A nanobody against a LysR substrate-binding domain: changes at the interface, round by round

The target is a LysR substrate-binding domain-containing protein from Rhodobacterales, and the chain used here may be only one domain of it. In LysR-type regulators, a family of bacterial transcription factors, this kind of domain typically senses small molecules. The binder is a nanobody, a single antibody domain that makes its contacts through three loops, CDR1, CDR2 and CDR3. Structures and binding effects alike are computed here, not measured. Residues are numbered sequentially along each chain shown, not by an antibody scheme.

Target sequence: MSVEKVIDISISSNFHEFIPSAILRLQYIFPNIKIEVTAEGLTAFGTLEADVPKFEREVIYQIYREKIFHETLPLRQSLYQMLAL

Starting nanobody: QVQLVESGGGLVQAGGSLRLSCAASGRTDSINTMGWFRQAPGKEREFVAAITVEDGSTYYADSVKGRFTISRDNAKNTVYLQMNSLKPEDTAVYYCAANNSIIVMKSVSYVDYWGQGTQVTVSS

Co-folded model of the target and the binder:
């Protein structure tokens, strides 16, 4: 069983802090793909059956999701308090 | 609906310098990366340099590192490529590029918007 590199992705440095959390969700979504953090972003390993464009789009989505989640936390906490959540 | 307009190309002797400019207009608020690609006759379009809009981080192809400098002005809609120590192999059409993605534009597949290109010719 060989594990092949699928892709190297260079990610803008201001998003690097969100990569570890995004990887946790990405590995759940793509259980056959192993993802490693690199100095410029991330590298994915696995079978070539993976739809590379779909994987790329999901990487972007999950990283943005983590960034928005962390940046909006104070506002979301204020909204939760206003709604008695 | 981003429009990119390049300027500053021309003919220069080897060892000389040129400064390219690229102005972005339209819906520029979603642009995450701006940069430059080039295409020499008979070759594939290749990455030259990129700069991230949010934090100004810069990325360079190995062939231009140390000679070219990408920068962005405070208006945030214009990027520059300062090309020093030019060589005949730098002769190409230079294209301004931009994307909406957090993925750095190191290949044409990550580019969402292209300019029309400006010719740079370096004579020996």

The site on the target has an apolar middle and a polar rim. Ile9, Ile11, Phe15, Ile60, Ile63 and Tyr64 supply most of the greasy surface. Around them lie Ser10, Ser12, Ser13 and Asn14, along with two acids, Glu40 and Glu56. In the starting model, CDR3 covers the middle: the binder's Ile102 and Ile103 rest on the apolar residues, while Ile102 and Val104 also pair backbone to backbone with the target's Ser12 and Ser10. The binder's Lys106 forms a salt bridge with Glu40, and its Tyr110 hydrogen-bonds to Glu56. CDR2 reaches Ser13 and Asn14, and Asn32 of CDR1 hydrogen-bonds to Tyr64. In each round below, mutations are made in the best design so far, called the parent.

Round 1. The starting nanobody is the parent, and the mutations are N32V in CDR1 and D55L in CDR2. Asn32 hydrogen-bonds to the target's Tyr64; Asp55 hydrogen-bonds to Ser13 and to the backbone of Asn14, and also lies against Asn14. The double mutant ranks worse, so the parent stays. Neither new side chain is placed with confidence. Valine and leucine cannot form side-chain hydrogen bonds, which probably matters at this polar edge, though the pair does not show which loss costs more.

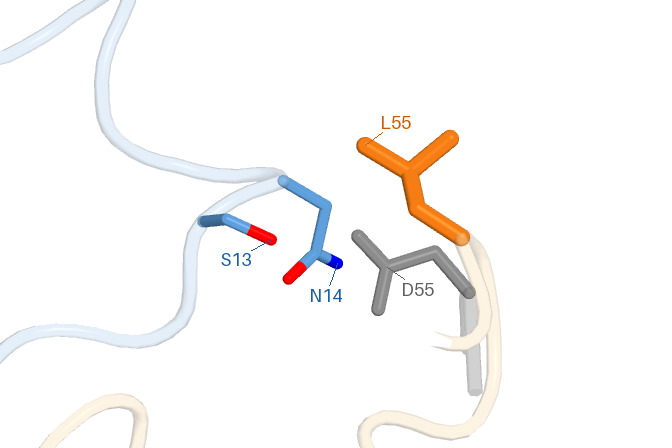
Close-up of D55L with the target's Ser13 and Asn14; the old side chain is gray, the new one orange and the target's residues blue. Each close-up shows one of several predicted models, with close polar atoms joined by dashes; the discussion ignores those that don't recur across predictions.

Round 2. D55E lengthens the same CDR2 acid by one carbon, and I103V trims a CDR3 side chain that sits on the target's Ile9 and Ile60. Predicted binding is essentially unchanged, and the parent is kept. Glu55 repeats the hydrogen bonds of Asp55, and Val103 still covers both isoleucines, although the binder's Ser57 loses its hydrogen bond to Ser13. The likely reason is that both mutations preserve the character of the side chain, acidic in one case and apolar in the other.

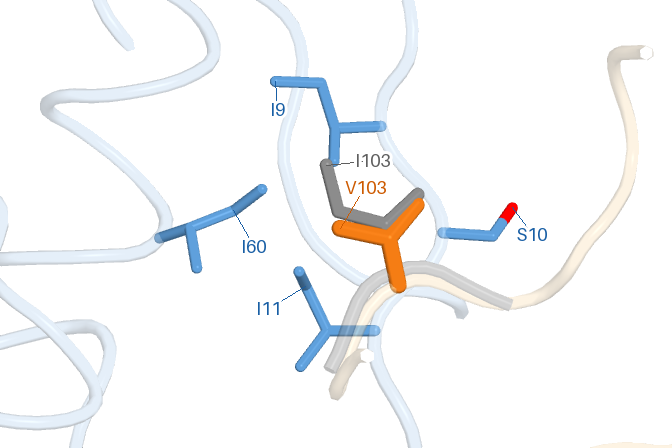
Close-up of I103V with the target's Ile9, Ser10, Ile11 and Ile60.

Round 3. N32V returns, now with S101M in CDR3. Asn32 has its hydrogen bond to Tyr64, while Ser101 only grazes the target's Ile60. Predicted binding is weaker and the parent is unchanged. The model gives no reliable placement for Val32 or Met101. Losing the polar group at position 32 is again a plausible cost, but Met101 may contribute just as much.

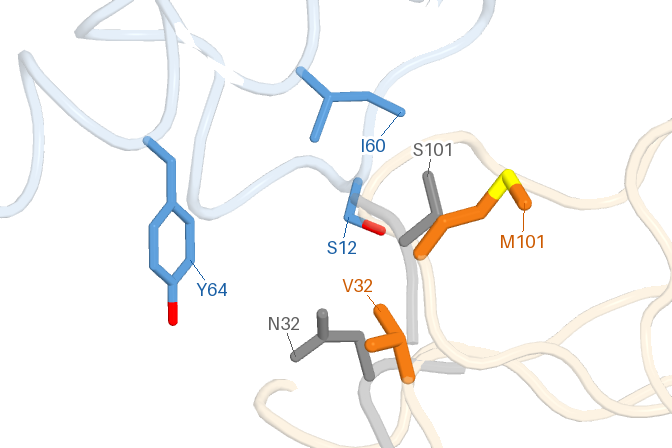
Close-up of N32V and S101M with the target's Ser12, Ile60 and Tyr64.

Round 4. The mutations are E54F in CDR2 and S109R in CDR3. Glu54 hydrogen-bonds to the target's Asn14 and lies against it; Ser109 has no steady partner. This design ranks far better and becomes the parent. Phe54 keeps the contact with Asn14 without the hydrogen bond, and Arg109 forms a salt bridge with Glu56. Some contacts disappear: Ser57 to Ser13, one of the backbone hydrogen bonds from Ile102 to Ser12, and the packing of Lys106 on Ser10. The attraction between Arg109 and Glu56 probably helps, but the two mutations are not separated.

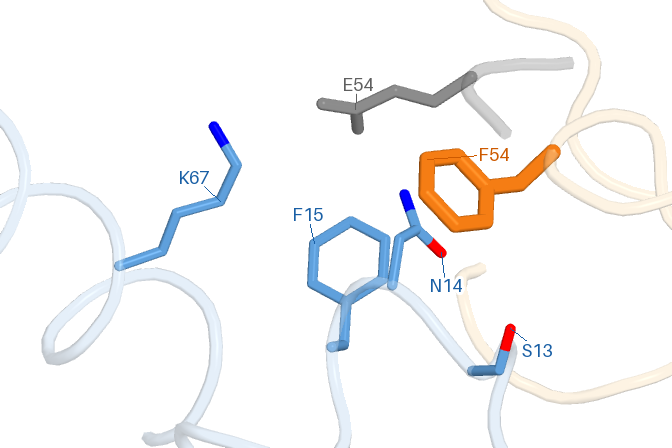
Close-up of E54F with the target's Ser13, Asn14, Phe15 and Lys67.

Round 5. Both newly introduced positions change again, through F54L and R109A. In the parent, Phe54 covers the target's Asn14 and Arg109 is bridged to Glu56. The outcome is far weaker predicted binding, and the parent remains. Neither Leu54 nor Ala109 settles into a dependable position. Alanine carries no charge to offer Glu56, a likely part of the loss; the share due to Leu54 is unknown.

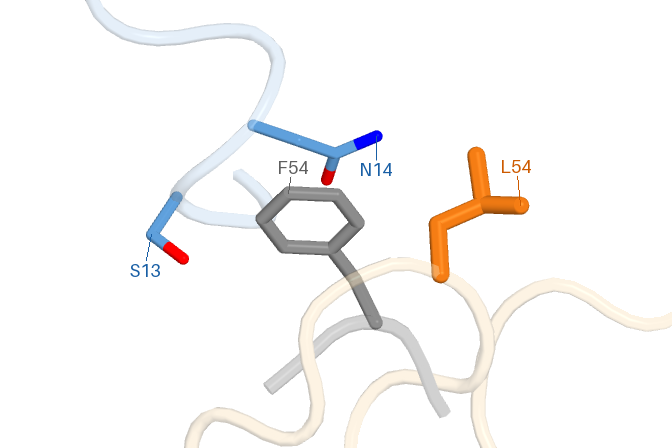
Close-up of F54L with the target's Ser13 and Asn14.

Round 6. F54N puts a small polar side chain where Phe54 lies over the target's Asn14, and S101V alters the serine that skims Ile60. The design ranks far worse and is not carried forward. Both new residues lack a trustworthy pose. Asparagine is smaller than phenylalanine and has no aromatic ring, so it may cover Asn14 less well, but Val101 could equally be at fault.

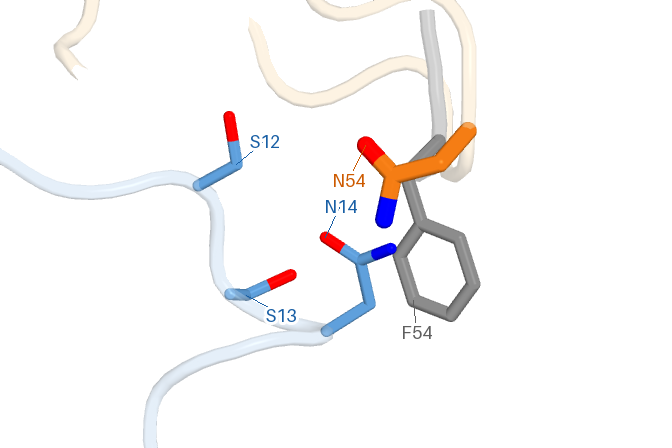
Close-up of F54N with the target's Ser12, Ser13 and Asn14.

Round 7. Here S101T is joined by K106H. Ser101 makes only slight contact with the target's Ile60, whereas Lys106 hydrogen-bonds to Ser10 and forms a salt bridge with Glu40. Binding is predicted to be far weaker, leaving the parent in place. The positions of Thr101 and His106 are both uncertain. Histidine is often uncharged near neutral pH, so it may be a poorer partner than lysine for Glu40; Thr101 remains a possible cause too.

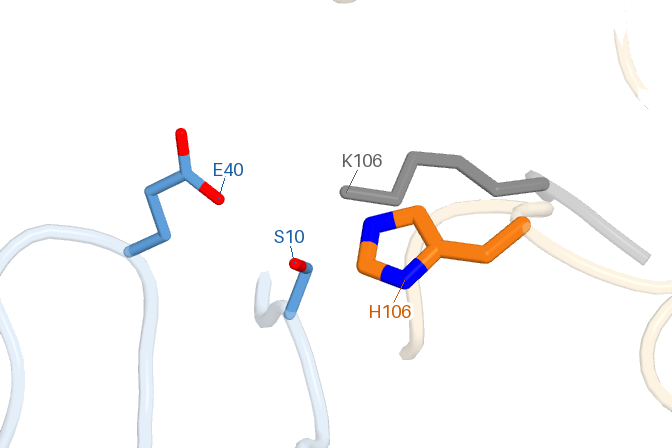
Close-up of K106H with the target's Ser10 and Glu40.

Round 8. I102E and Y110W both fall in CDR3. Ile102 pairs through its backbone with Ser12 and covers the target's Phe15, Ile60, Ile63 and Tyr64. Tyr110 hydrogen-bonds to Glu56 and rests against it. The double mutant ranks worse, and the parent stands. Glu102 keeps the backbone pairing and touches Ile11, Phe15 and Ile60, but no longer Ile63 or Tyr64. Trp110 reaches Glu56 and Ile60 without the hydrogen bond. A charged side chain on a mostly apolar surface is one probable cost.

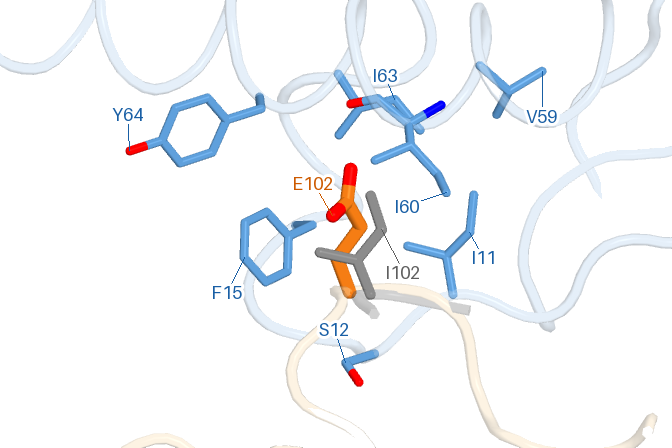
Close-up of I102E with the target's Ile11, Ser12, Phe15, Val59, Ile60, Ile63 and Tyr64.

Round 9. S101D adds an acid beside the target's Ile60, which Ser101 scarcely meets, and I103V again shortens the side chain on Ile9 and Ile60. This version ranks far worse, so the parent does not change. Yet Asp101 now packs against Ile60, Val103 holds both of its old contacts, and the backbone of Ile102 gains a hydrogen bond to Ser12. The contacts do not explain the drop.

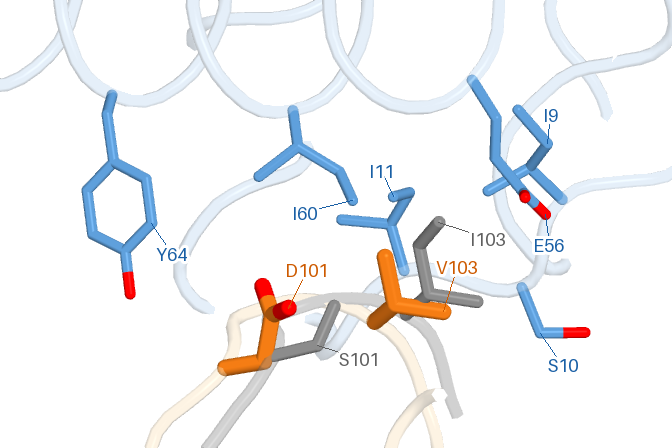
Close-up of I103V and S101D with the target's Ile9, Ser10, Ile11, Glu56, Ile60 and Tyr64.

Round 10. S101A and I102V trim two neighbors in CDR3. Ser101 brushes the target's Ile60; Ile102 covers Phe15, Ile60, Ile63 and Tyr64 and pairs with the backbone of Ser12. Predicted binding falls a long way, and the parent is retained. Neither Ala101 nor Val102 is confidently placed. With no dependable contacts to read, the model offers no clear reason and does not show which mutation matters more.

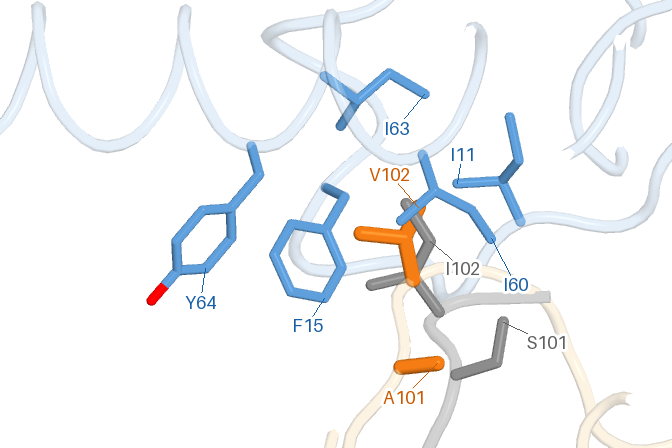
Close-up of I102V and S101A with the target's Ile11, Phe15, Ile60, Ile63 and Tyr64.

Round 11. I103V is combined with Y110P. Ile103 sits on the target's Ile9 and Ile60, and Tyr110 both hydrogen-bonds to Glu56 and packs against it. The pair ranks far worse than the parent, which is kept. Val103 and Pro110 are both left without a firm pose. Proline's side chain has no polar group to offer Glu56, a probable contributor, though the result belongs to the pair.

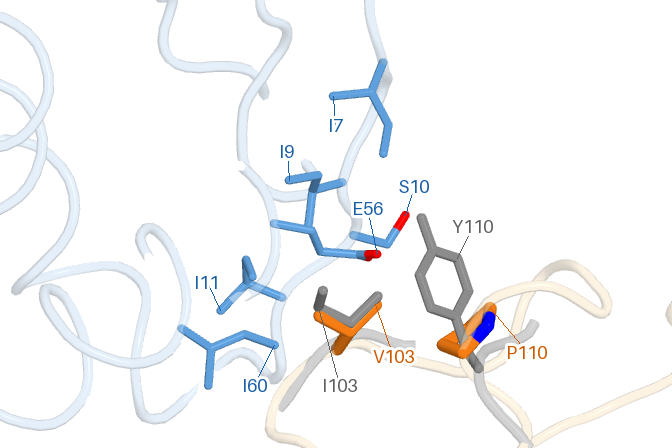
Close-up of I103V and Y110P with the target's Ile7, Ile9, Ser10, Ile11, Glu56 and Ile60.

Round 12. I102P replaces the isoleucine that covers the target's Phe15, Ile60, Ile63 and Tyr64, and V111A shrinks a residue with no steady contact. The design ranks better and becomes the new parent. Pro102 retains the backbone pairing with Ser12 and all four side-chain neighbors; Ala111 still has no lasting partner. Nearby, Asn32 now packs on Phe15, and the backbone of Asn100 hydrogen-bonds to Tyr64. Proline is apolar like isoleucine, which suits this patch, but the gain cannot be assigned to either mutation.

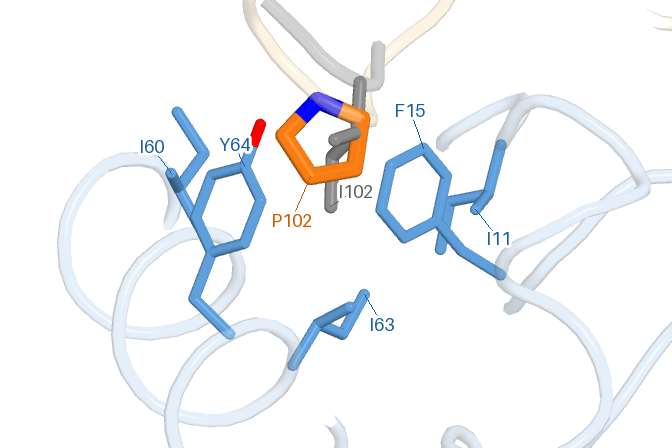
Close-up of I102P with the target's Ile11, Phe15, Ile60, Ile63 and Tyr64.

Round 13. F54L comes back, this time with Y110S. Phe54 lies on the target's Asn14, and Tyr110 hydrogen-bonds to Glu56 and packs on it. Predicted binding is much weaker; the parent holds its place. Leu54 does keep contact with Asn14, but Ser110 has no steady partner, even as Ile103 picks up a contact with Glu56. Serine is probably too short to replace tyrosine here, though Leu54 may also weaken the design.

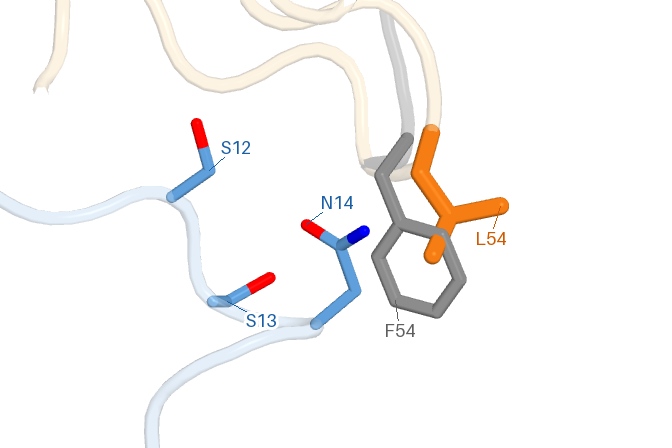
Close-up of F54L with the target's Ser12, Ser13 and Asn14.

Round 14. Y59H changes a CDR2 residue at the fringe of the target's Ser10 and Glu40, and Y110N changes the tyrosine bonded to Glu56. The result is about level with the parent, which is not replaced. His59 makes only a marginal contact with Glu40. Asn110 preserves the hydrogen bond to Glu56 but not the packing, while Ile103 moves into contact with that acid. Keeping a polar link to Glu56 may be why little is lost.

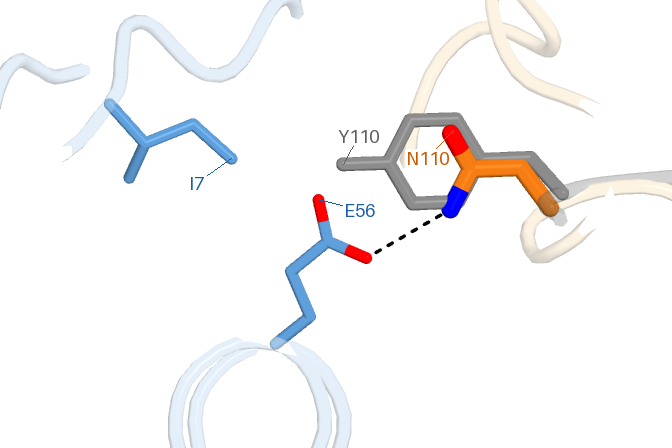
Close-up of Y110N with the target's Ile7 and Glu56.

Round 15. N32D and Y110R each bring in a charge. In the parent, Asn32 packs on the target's Phe15, and Tyr110 hydrogen-bonds to Glu56 and lies against it. The double mutant ranks better and is the parent from here. Asp32 still packs on Phe15, Arg110 forms a salt bridge with Glu56, and Ile103 also touches that acid. The opposite charges of Arg110 and Glu56 offer a likely reason, although the effect of Asp32 is not isolated.

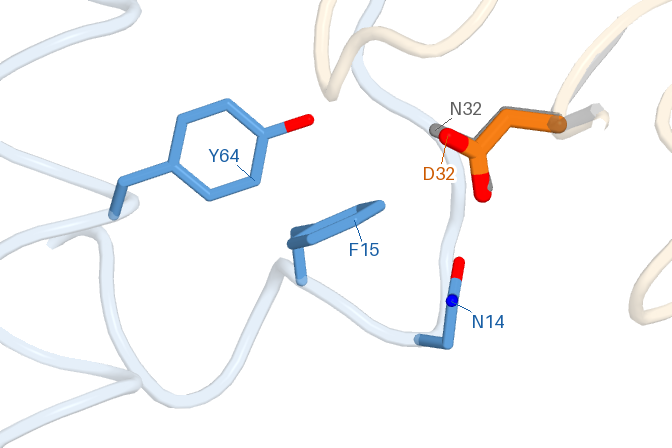
Close-up of N32D with the target's Asn14, Phe15 and Tyr64.

Round 16. F54P alters the aromatic residue over the target's Asn14, and S101I enlarges a serine that lightly touches Phe15, Ile60 and Tyr64. Binding is predicted to be far weaker, and the parent is unchanged. Pro54 and Ile101 both lack a settled position. Proline has no aromatic ring with which to cover Asn14, which may contribute, but Ile101 cannot be ruled out.

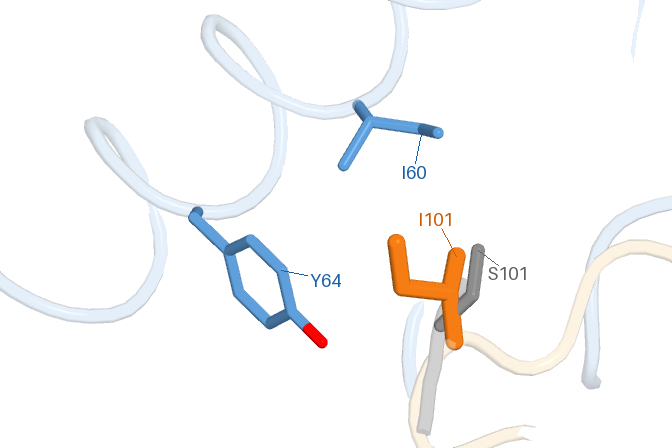
Close-up of S101I, with the variant laid onto the earlier design's pose and the target's Ile60 and Tyr64 drawn.

Round 17. The mutations are S101Y and R109E. Ser101 has its light contacts with the target's Phe15, Ile60 and Tyr64; Arg109 packs on Pro53 and is bridged to Glu56. The design ranks far worse, so the parent stays. Neither Tyr101 nor Glu109 has a reliable pose. Glu109 would bring a negative charge toward Glu56, where repulsion is likely, but Tyr101 may add to the loss.

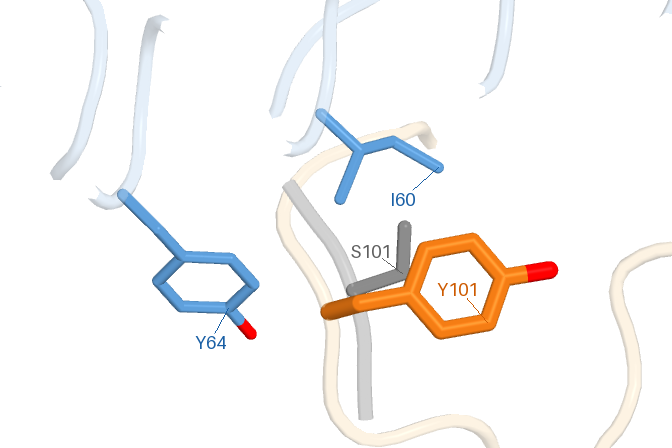
Close-up of S101Y with the target's Ile60 and Tyr64.

The best design overall is therefore the one from round 15. It differs from the starting nanobody by N32D, E54F, I102P, S109R, Y110R and V111A, and it ranks far better, with a confidently predicted interface.

Final nanobody: QVQLVESGGGLVQAGGSLRLSCAASGRTDSIDTMGWFRQAPGKEREFVAAITVFDGSTYYADSVKGRFTISRDNAKNTVYLQMNSLKPEDTAVYYCAANNSPIVMKSVRRADYWGQGTQVTVSS

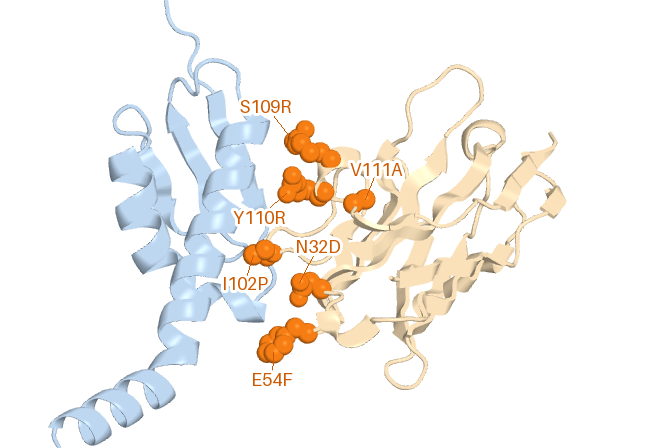
The whole final complex, with the target pale blue, the binder pale orange and the side chains that differ from the start shown as orange spheres.

What this target wants from a binder, as far as the predictions go, is positive charge at one edge, apolar cover in the middle and polar contacts around the rim. The target's Glu56 is the clearest anchor. Arginine at binder positions 109 and 110 is favored there, and both designs that gained one ranked better, though each carried a second mutation. At 110, asparagine roughly holds level, while tryptophan, proline and serine appear in weaker designs. Alanine or glutamate at 109 is best avoided.

Over Phe15, Ile60, Ile63 and Tyr64, position 102 favors an apolar residue, with proline in the best design. Being apolar is not enough, since valine appears in a far weaker pair, and glutamate also fares poorly. Position 103 should stay apolar; valine there gives mixed results that its partners obscure. Positions 102 and 104 also pair through their backbones with Ser12 and Ser10, so the shape of CDR3 deserves protection.

At the rim, the predictions favor phenylalanine at 54 over Asn14, an acid at 55 for Ser13, and a polar residue at 32. Lysine at 106 remains the better choice beside Ser10. Serine at 101 is best left alone: all seven replacements, whether small, large, polar or charged, came in weaker designs. Each had a partner mutation, and the contacts do not explain the pattern, so this is a caution and not a rule.